# Shaping an antibody against a bacterial acylphosphatase

The target is an acylphosphatase from Phycisphaerae, a small enzyme of a family that hydrolyzes acyl phosphates.

Target sequence: MSVTRRVVIFAGRVQGVGFRYTACELAKPLRFSGTVRNLADGTVELVAEGYDQDIDQLVRDLRERFAGFILNVVQTTAPPEGLVGPVKVIY

The binder is an antibody Fv with this starting sequence: VH: EVQLVESGGGLVQPGGSLRLSCAASGFTFSDYWMSWVRQAPGKGLEWVANINEAGTIIYYLDSLKGRFTISRDNAKNSLYLQMNSLRAEDTAVYYCARLDDEGGMQFYPWGQGTLVTVSS VL: DIQMTQSPSSLSASVGDRVTITCRASQGFSFLAAWYQQKPGKAPKLLLYAADNRDSGVPSRFSGSGSGTDFTLTISSLQPEDFATYYCQQEYLGKITFGQGTKVEIK

A model of the two together, with the target as the first chain:
């Protein structure tokens, strides 16, 4: 198992619904670092660095919590950039 | 400190129009969602509309959609509510409020409100 | 339509009493209840956000709990300055709904 970097884009009714706060709260017990932000096109970007199983757990929890709001999720993998600290909101 | 100041309220006849303004200071206005919330005399709070940082995502109370338009001018640190086809039931104090999307969808701060009276 | 029902609509209590106000949404699911205090002629004041977080400067006698559709506000020892109307608030699908309010009178 190795640390991966994943960029996850959530599309749908995802802004103005407490999505970023919820992502940070759900991430607290998981073992990764990351950022979450609203993008200008109405999507939410999650960047996560950690083990795939923990990142997968957060994505599952968000899809369940926001079932019916999330219309599409696009994920890409990249080399880790050394993120540290808890998941935080950025702008 | 952080302040929101509404203006533009007053007496207007049914069917008329009115534009409310809210001047923001003490924070980076363009970083926040903004809202209008109203309260009819002796009644509870009723949400009117939300607008995102860039003015590109807007939610309205369904019954007001088409009559009311929320907008913002980030260069002027100002929020607006254009109210058309006004009715007696639109009589209320209108509050400007900052919406904290990051902090859990709460309103802080609130302005002191501006009274709109719709009567013949 | 989402409706928020507060209980009770009004109450009278003595200084020192424990007061509990409940708020129930007709549908929706959220961590994200907020509570406001409003005194006559004043704008609402934020007390609690995200169900159980006190806003800065709010006395520790105010506490909150709940999730989903059911939320509570508790005042552990009512004080004379707590005479006010209290509103809950929830968000669902980008829309904000307030409860109808609970008027608290000190007796």
């Amino acid at each position: 198992m190795s640390v991966t970097r994943r960029v996850v884009i959530f599309a749908g009714r995802v802004q103005g619904v407490g999505f970023r706060y919820t992502a940070c709260e759900l991430a607290k017990p998981l073992r990764f670092s990351g950022t979450v932000r609203n993008l200008a096109d109405g999507t939410v970007e999650l960047v996560a660095e950690g083990y795939d199983q923990d990142i997968d757990q957060l994505v599952r929890d968000l899809r369940e919590r926001f079932a019916g709001f999330i219309l599409n999720v696009v994920q890409t993998t990249a080399p880790p950039e050394g993120l540290v600290g808890p998941v935080k909101v950025i702008y | 400190e952080v302040q929101l100041v509404e203006s533009g309220g007053g007496l207007v006849q049914p069917g008329g129009s009115l534009r409310l303004s809210c001047a923001a200071s003490g924070f980076t206005f363009s970083d926040y969602w903004m809202s209008w919330v109203r309260q009819a005399p002796g009644k509870g709070l009723e949400w009117v509309a939300n607008i995102n940082e860039a003015g590109t995502i807007i939610y309205y109370l369904d019954s007001l959609k088409g009559r009311f338009t929320i907008s913002r001018d980030n260069a002027k640190n100002s929020l607006y509510l254009q109210m058309n086809s006004l009715r007696a039931e639109d009589t209320a104090v209108y509050y400007c409020a900052r919406l904290d999307d990051e902090g859990g969808m709460q309103f802080y701060p609130w302005g002191q409100g501006t009274l709109v009276t719709v009567s013949s | 339509d989402i409706q928020m029902t507060q209980s009770p609509s009004s109450l009278s209590a003595s200084v020192g009493d424990r007061v509990t106000i409940t708020c129930r949404a007709s549908q929706g699911f959220s961590f994200l209840a907020a509570w406001y205090q409003q005194k006559p002629g004043k704008a609402p004041k934020l007390l609690l956000y995200a169900a159980d977080n006190r806003d800065s400067g709010v006395p520790s006698r105010f506490s909150g709990s709940g999730s989903g559709t059911d939320f509570t506000l508790t005042i552990s020892s009512l004080q004379p300055e707590d005479f006010a109307t209290y509103y809950c608030q929830q968000e669902y699908l980008g829309k904000i709904t307030f409860g109808q309010g609970t008027k608290v009178e000190i007796k």

The site centers on a target loop running from Arg13 to Gly18. Around it lie Arg20, Tyr21 and Arg65 on helices, Asn38 and Gly42 on strands, and Ala40, Phe69, Val89 and Tyr91 in other loops. Antibody residues are marked heavy-chain or light-chain and numbered sequentially along each chain.

The structures and the effect of every edit are inferred from computer predictions, not measured. Each step starts from the running best and is judged against it.

## Around the target's central loop

The first step puts phenylalanine in place of heavy-chain Tyr59, in CDR-H2, and is predicted to be harmful. The tyrosine rests against target Arg13 and hydrogen-bonds to the backbone of Gln15. Phenylalanine keeps the ring but lacks the hydroxyl, which suggests that the bond matters, although the variant yields no reliable structure to confirm it. The starting design remains the running best.

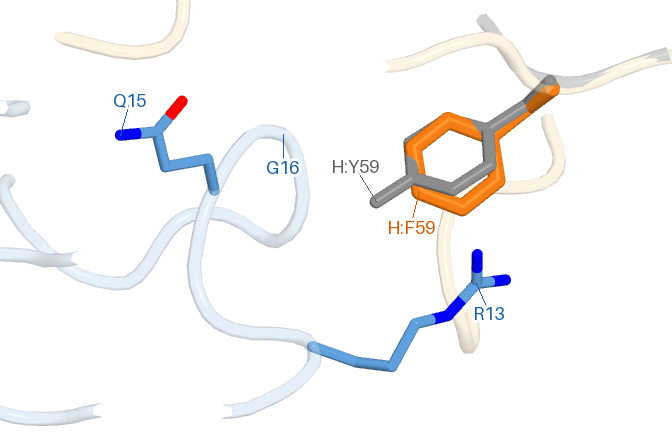
Phenylalanine (orange) in place of heavy-chain Tyr59 (gray), with target Arg13, Gln15 and Gly16 in blue. The close-ups each come from a single predicted structure, whose polar contacts are dashed; the text follows the consensus of the predictions, so the two can differ.

Next come methionine in place of light-chain Asn53 and histidine in place of light-chain Gly94. Together they are predicted to be harmful, and neither is kept. The asparagine, in CDR-L2, grazes target Tyr21, while the glycine, in CDR-L3, brushes Arg13, Gly16 and Val17. A histidine ring might crowd that loop, but the variant cannot be placed with confidence, and either edit could be responsible.

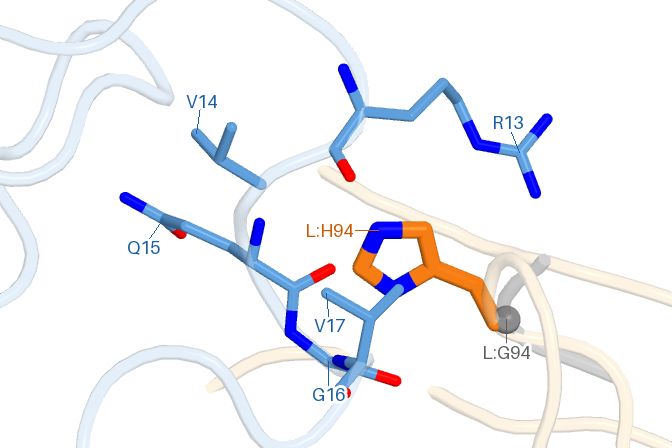
Histidine in place of light-chain Gly94, laid onto the earlier design's pose beside target Arg13 through Val17.

Asparagine in place of light-chain Glu91, in CDR-L3, is predicted to be helpful. The glutamate sits against target Val17, whereas the shorter, neutral asparagine only skims Gly16 and Val17. Nearby, heavy-chain Asp101 gains contact with target Gly16 and a hydrogen bond to the Val17 backbone, and light-chain Leu93 settles against target Arg13, though light-chain Leu32 loses target Tyr21. Removing a charge beside a nonpolar valine may let the loop seat better. This becomes the running best.

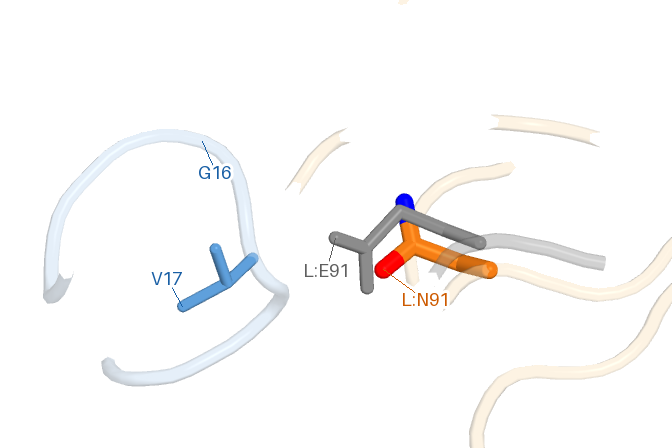
Asparagine in place of light-chain Glu91, beside target Gly16 and Val17.

The following step combines serine in place of light-chain Asp52 with lysine in place of light-chain Leu93. The pair is predicted to be helpful, and both are carried forward. Position 52, in CDR-L2, has no lasting contact with the target before or after. At 93, lysine keeps the backbone hydrogen bond to target Arg13 and the contact with Phe69, but not leucine's packing against Arg13. Light-chain Leu32 also regains target Tyr21. These shifts do not reveal which edit deserves the credit.

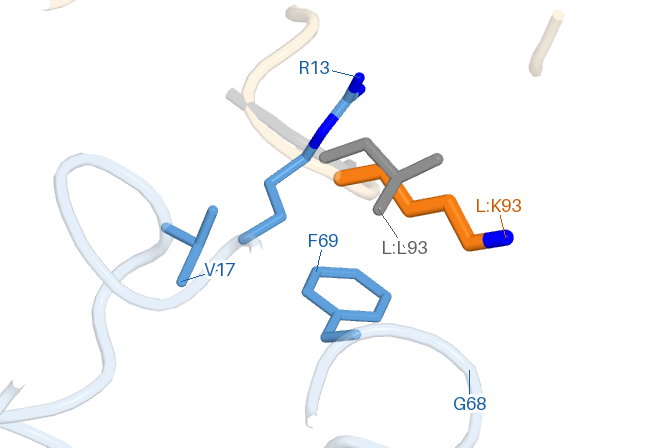
Lysine in place of light-chain Leu93, with target Arg13, Val17, Gly68 and Phe69.

## Facing the target's helices

With leucine in place of heavy-chain Gly103, in CDR-H3, the predicted effect is harmful. Like glycine, leucine only grazes target Tyr21, and heavy-chain Asp101 loses its hydrogen bond to the target's Val17 backbone. Glycine allows backbone shapes that other residues resist, so it may help CDR-H3 position that aspartate. The glycine stays.

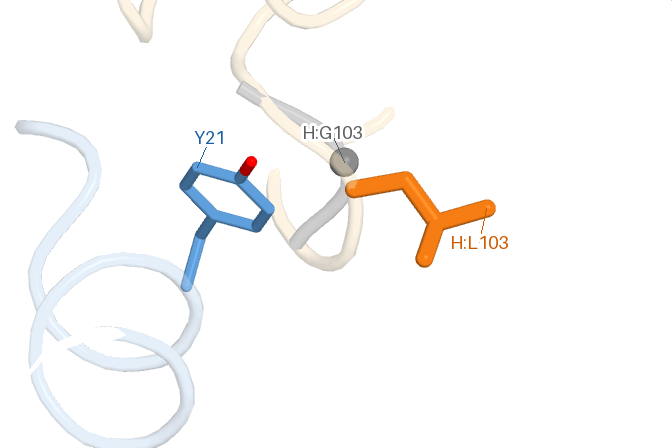
Leucine in place of heavy-chain Gly103, near target Tyr21.

Phenylalanine in place of light-chain Leu32, in CDR-L1, is predicted to be harmful. Leucine lies against target Tyr21, but the ring meets Gly18 instead. Its neighbors lose contacts too: light-chain Phe29 with target Arg65, and light-chain Phe31 with target Thr22. The larger, stiffer side chain seems to disturb how CDR-L1 fits the helices, and the running best keeps leucine.

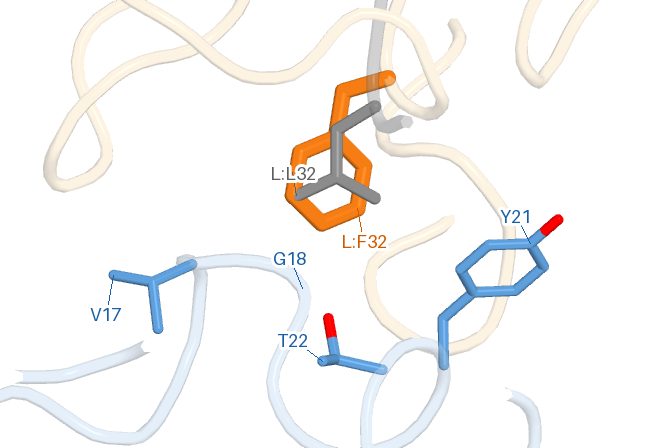
Phenylalanine in place of light-chain Leu32, among target Val17, Gly18, Tyr21 and Thr22.

Tryptophan in place of light-chain Phe29 arrives together with glutamate in place of light-chain Asn91. This step is predicted to be very harmful and is discarded. In the running best, the phenylalanine leans on target Arg65 and the asparagine lightly touches Val17; the variant gives no dependable structure for comparison. Restoring glutamate undoes an earlier gain and plausibly contributes, but the part played by the bulkier tryptophan is unknown.

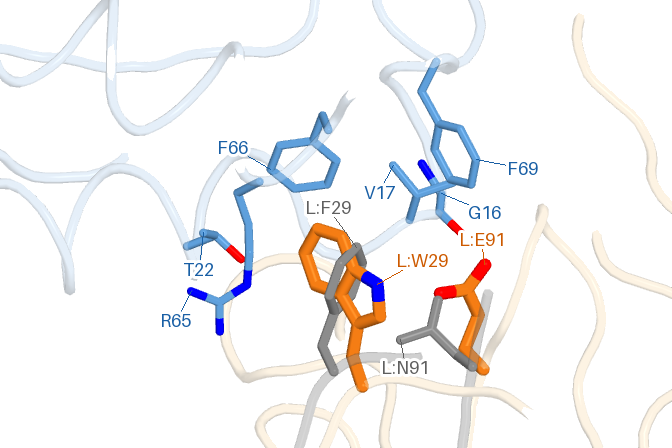
Tryptophan in place of light-chain Phe29 and glutamate in place of light-chain Asn91, with target residues including Val17, Arg65 and Phe69.

## CDR-H3 and CDR-L3 on the central loop

Glutamate in place of heavy-chain Asp101 is predicted to be harmless, with no clear gain. The aspartate hydrogen-bonds to the backbone of target Gly16, Val17 and Gly18 and forms a salt bridge with Arg20. Backbone amides beside an arginine make a natural home for a carboxylate. Glutamate, one carbon longer, keeps the Gly16 bond and the salt bridge but trades the Val17 and Gly18 bonds for one to Asn38, while heavy-chain Glu102 gains contact with target Arg20. The exchange appears even, and aspartate stays.

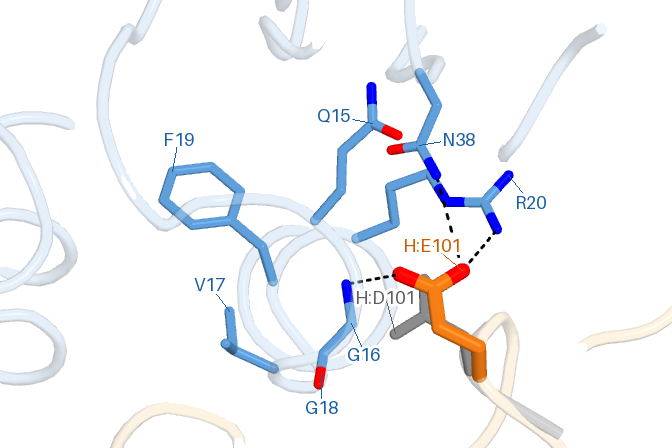
Glutamate in place of heavy-chain Asp101, with target Gln15 through Arg20 and Asn38.

Putting glycine in place of heavy-chain Met105 is predicted to do harm. Methionine's flexible, nonpolar side chain lies along target Gly16, Val17 and Gly18, and glycine makes no lasting contact there. New hydrogen bonds join light-chain Asn53 to target Tyr21 and light-chain Asn91 to the target's Gly16 backbone, but they apparently cannot make up for the lost packing. Methionine is retained.

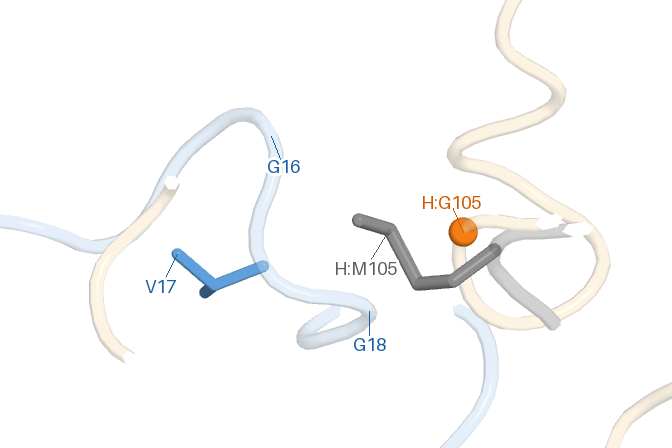
Glycine in place of heavy-chain Met105, beside target Gly16, Val17 and Gly18.

For isoleucine in place of light-chain Lys93, the prediction is a harmless edit that changes little. Isoleucine still rests on target Phe69, although the backbone hydrogen bond to Arg13 disappears. Leucine, lysine and isoleucine all offer hydrocarbon to that ring, and a positive charge does not seem essential. The running best keeps lysine.

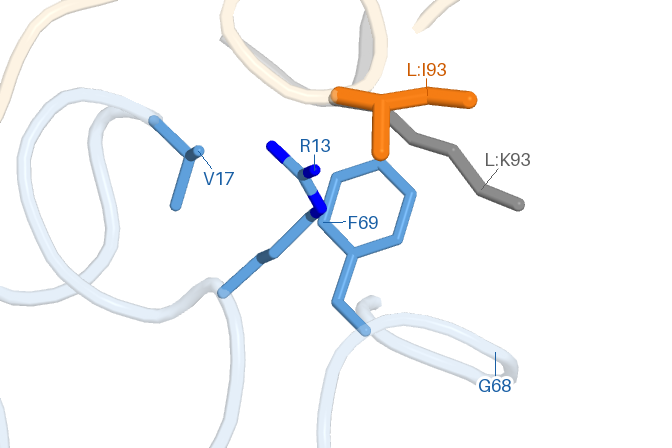
Isoleucine in place of light-chain Lys93, with target Arg13, Val17, Gly68 and Phe69.

## The tip and flanks of CDR-H3

Alanine in place of heavy-chain Glu102 is predicted to be helpful. The glutamate touches target Val89 and hydrogen-bonds to Tyr91; alanine keeps only the Val89 contact. Elsewhere, heavy-chain Asp31 now meets target Tyr91, heavy-chain Glu53 forms a salt bridge with target Arg20, and light-chain Asn53 hydrogen-bonds to target Tyr21. Trimming a long, charged side chain may let other loops approach, repaying the lost bond. Alanine joins the running best.

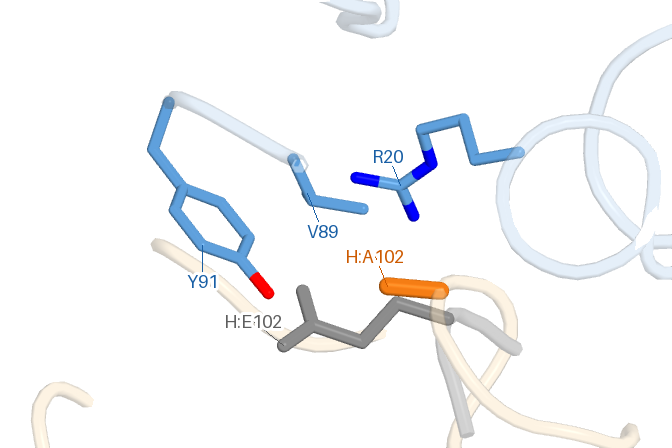
Alanine in place of heavy-chain Glu102, with target Arg20, Val89 and Tyr91.

Aspartate in place of heavy-chain Tyr108 is predicted to be harmless but of no benefit. Neither residue makes sustained contact with the target, which probably explains why so large a chemical change matters so little. The edit is not carried forward.

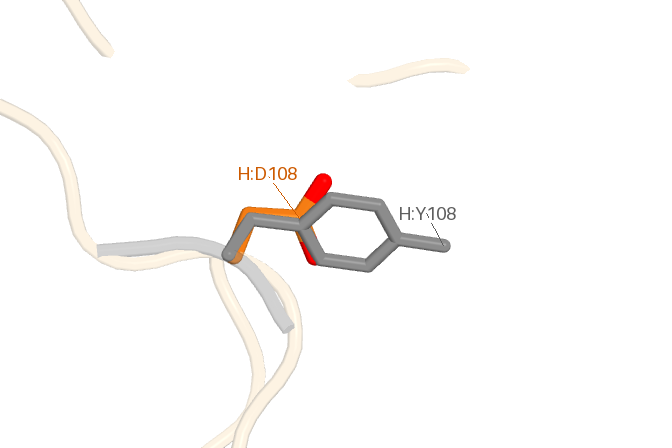
Aspartate in place of heavy-chain Tyr108, with no target residue close enough to draw.

Another step pairs serine in place of heavy-chain Ala102 with leucine in place of heavy-chain Gly103. The combination is predicted to be harmful, leaving the running best unchanged. Serine keeps target Val89 and restores a hydrogen bond to Tyr91, while leucine again only brushes Tyr21. These contacts do not explain the setback. Leucine is the likelier cause, given its earlier result alone, but serine is never tested separately.

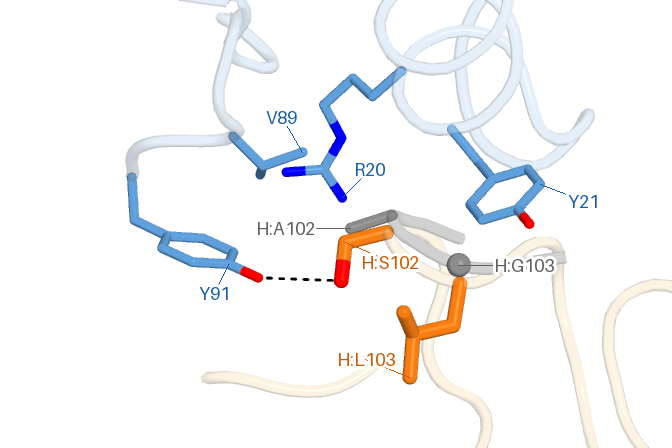
Serine in place of heavy-chain Ala102 and leucine in place of heavy-chain Gly103, with target Arg20, Tyr21, Val89 and Tyr91.

Phenylalanine in place of heavy-chain Leu99 comes with glutamate in place of light-chain Lys95, in CDR-L3. This step is predicted to be very helpful and becomes the running best. Neither old residue holds a contact with the target; afterward, the phenylalanine just reaches target Gly16 and the glutamate remains out of steady contact.

The larger changes lie in CDR-H2, where heavy-chain Asn52 hydrogen-bonds to target Gln15, and heavy-chain Glu53 and Ala54 settle against target Asn38 and Ala40, respectively. In exchange, heavy-chain Ile57 leaves target Gln15, heavy-chain Met105 leaves target Gly16, and heavy-chain Asp101 loses a hydrogen bond to target Asn38. The edits may act indirectly by adjusting how the loops sit, and neither can be credited alone.

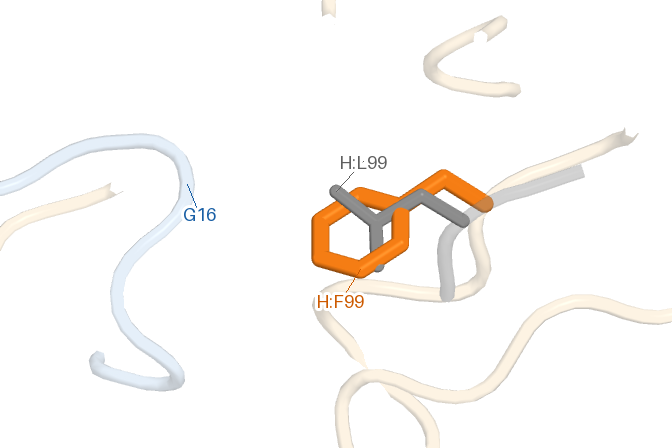
Phenylalanine in place of heavy-chain Leu99, near target Gly16.

Isoleucine in place of heavy-chain Gly103 is predicted to be harmful and is not kept. Contact with target Tyr21 stays faint, and heavy-chain Ala102 loses its packing against target Arg20. As with leucine, a bulky residue here appears to unsettle its neighbors while adding little of its own.

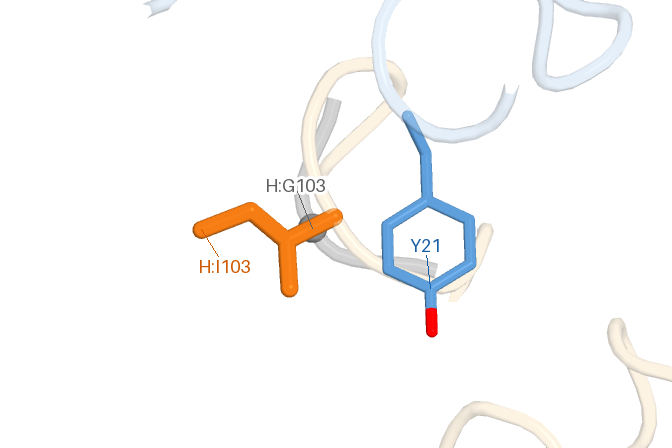
Isoleucine in place of heavy-chain Gly103, near target Tyr21.

## The whole interface

The best design overall carries heavy-chain Phe99 and Ala102 with light-chain Ser52, Asn91, Lys93 and Glu95. It is predicted to be far better than the start, and its interface is modelled with confidence.

Final sequence: VH: EVQLVESGGGLVQPGGSLRLSCAASGFTFSDYWMSWVRQAPGKGLEWVANINEAGTIIYYLDSLKGRFTISRDNAKNSLYLQMNSLRAEDTAVYYCARFDDAGGMQFYPWGQGTLVTVSS VL: DIQMTQSPSSLSASVGDRVTITCRASQGFSFLAAWYQQKPGKAPKLLLYAASNRDSGVPSRFSGSGSGTDFTLTISSLQPEDFATYYCQQNYKGEITFGQGTKVEIK

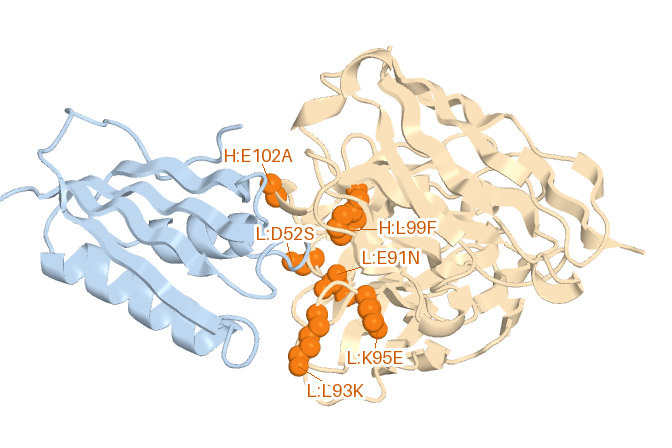
The final complex, with the target in pale blue, the binder in pale orange and side chains that differ from the start as orange spheres.

The predictions favor a binder built around the target's central loop. Heavy-chain 101 supplies a carboxylate, from aspartate or glutamate, to the loop backbone and target Arg20. Heavy-chain Trp33 and Met105 cover the loop with large nonpolar surfaces, heavy-chain Tyr59 offers a hydroxyl to the target's Gln15 backbone, and neutral light-chain Asn91 bonds to the backbone of target Gly16.

Around this core, they favor a small residue at heavy-chain 102 against target Val89, leucine at light-chain 32 against target Tyr21, and a side chain with a hydrocarbon stretch at light-chain 93 against target Phe69. In the final model, the rings of light-chain Phe29 and Phe31 meet target Phe69 and Arg65, respectively, and acidic heavy-chain Glu53 engages target Arg20 and Asn38. Heavy-chain Phe99 and light-chain Glu95 are favored as a pair despite little direct contact.

The predictions argue against removing the hydroxyl at heavy-chain 59 or the side chain at heavy-chain 105, adding bulk at heavy-chain 103 or light-chain 32, and returning glutamate to light-chain 91.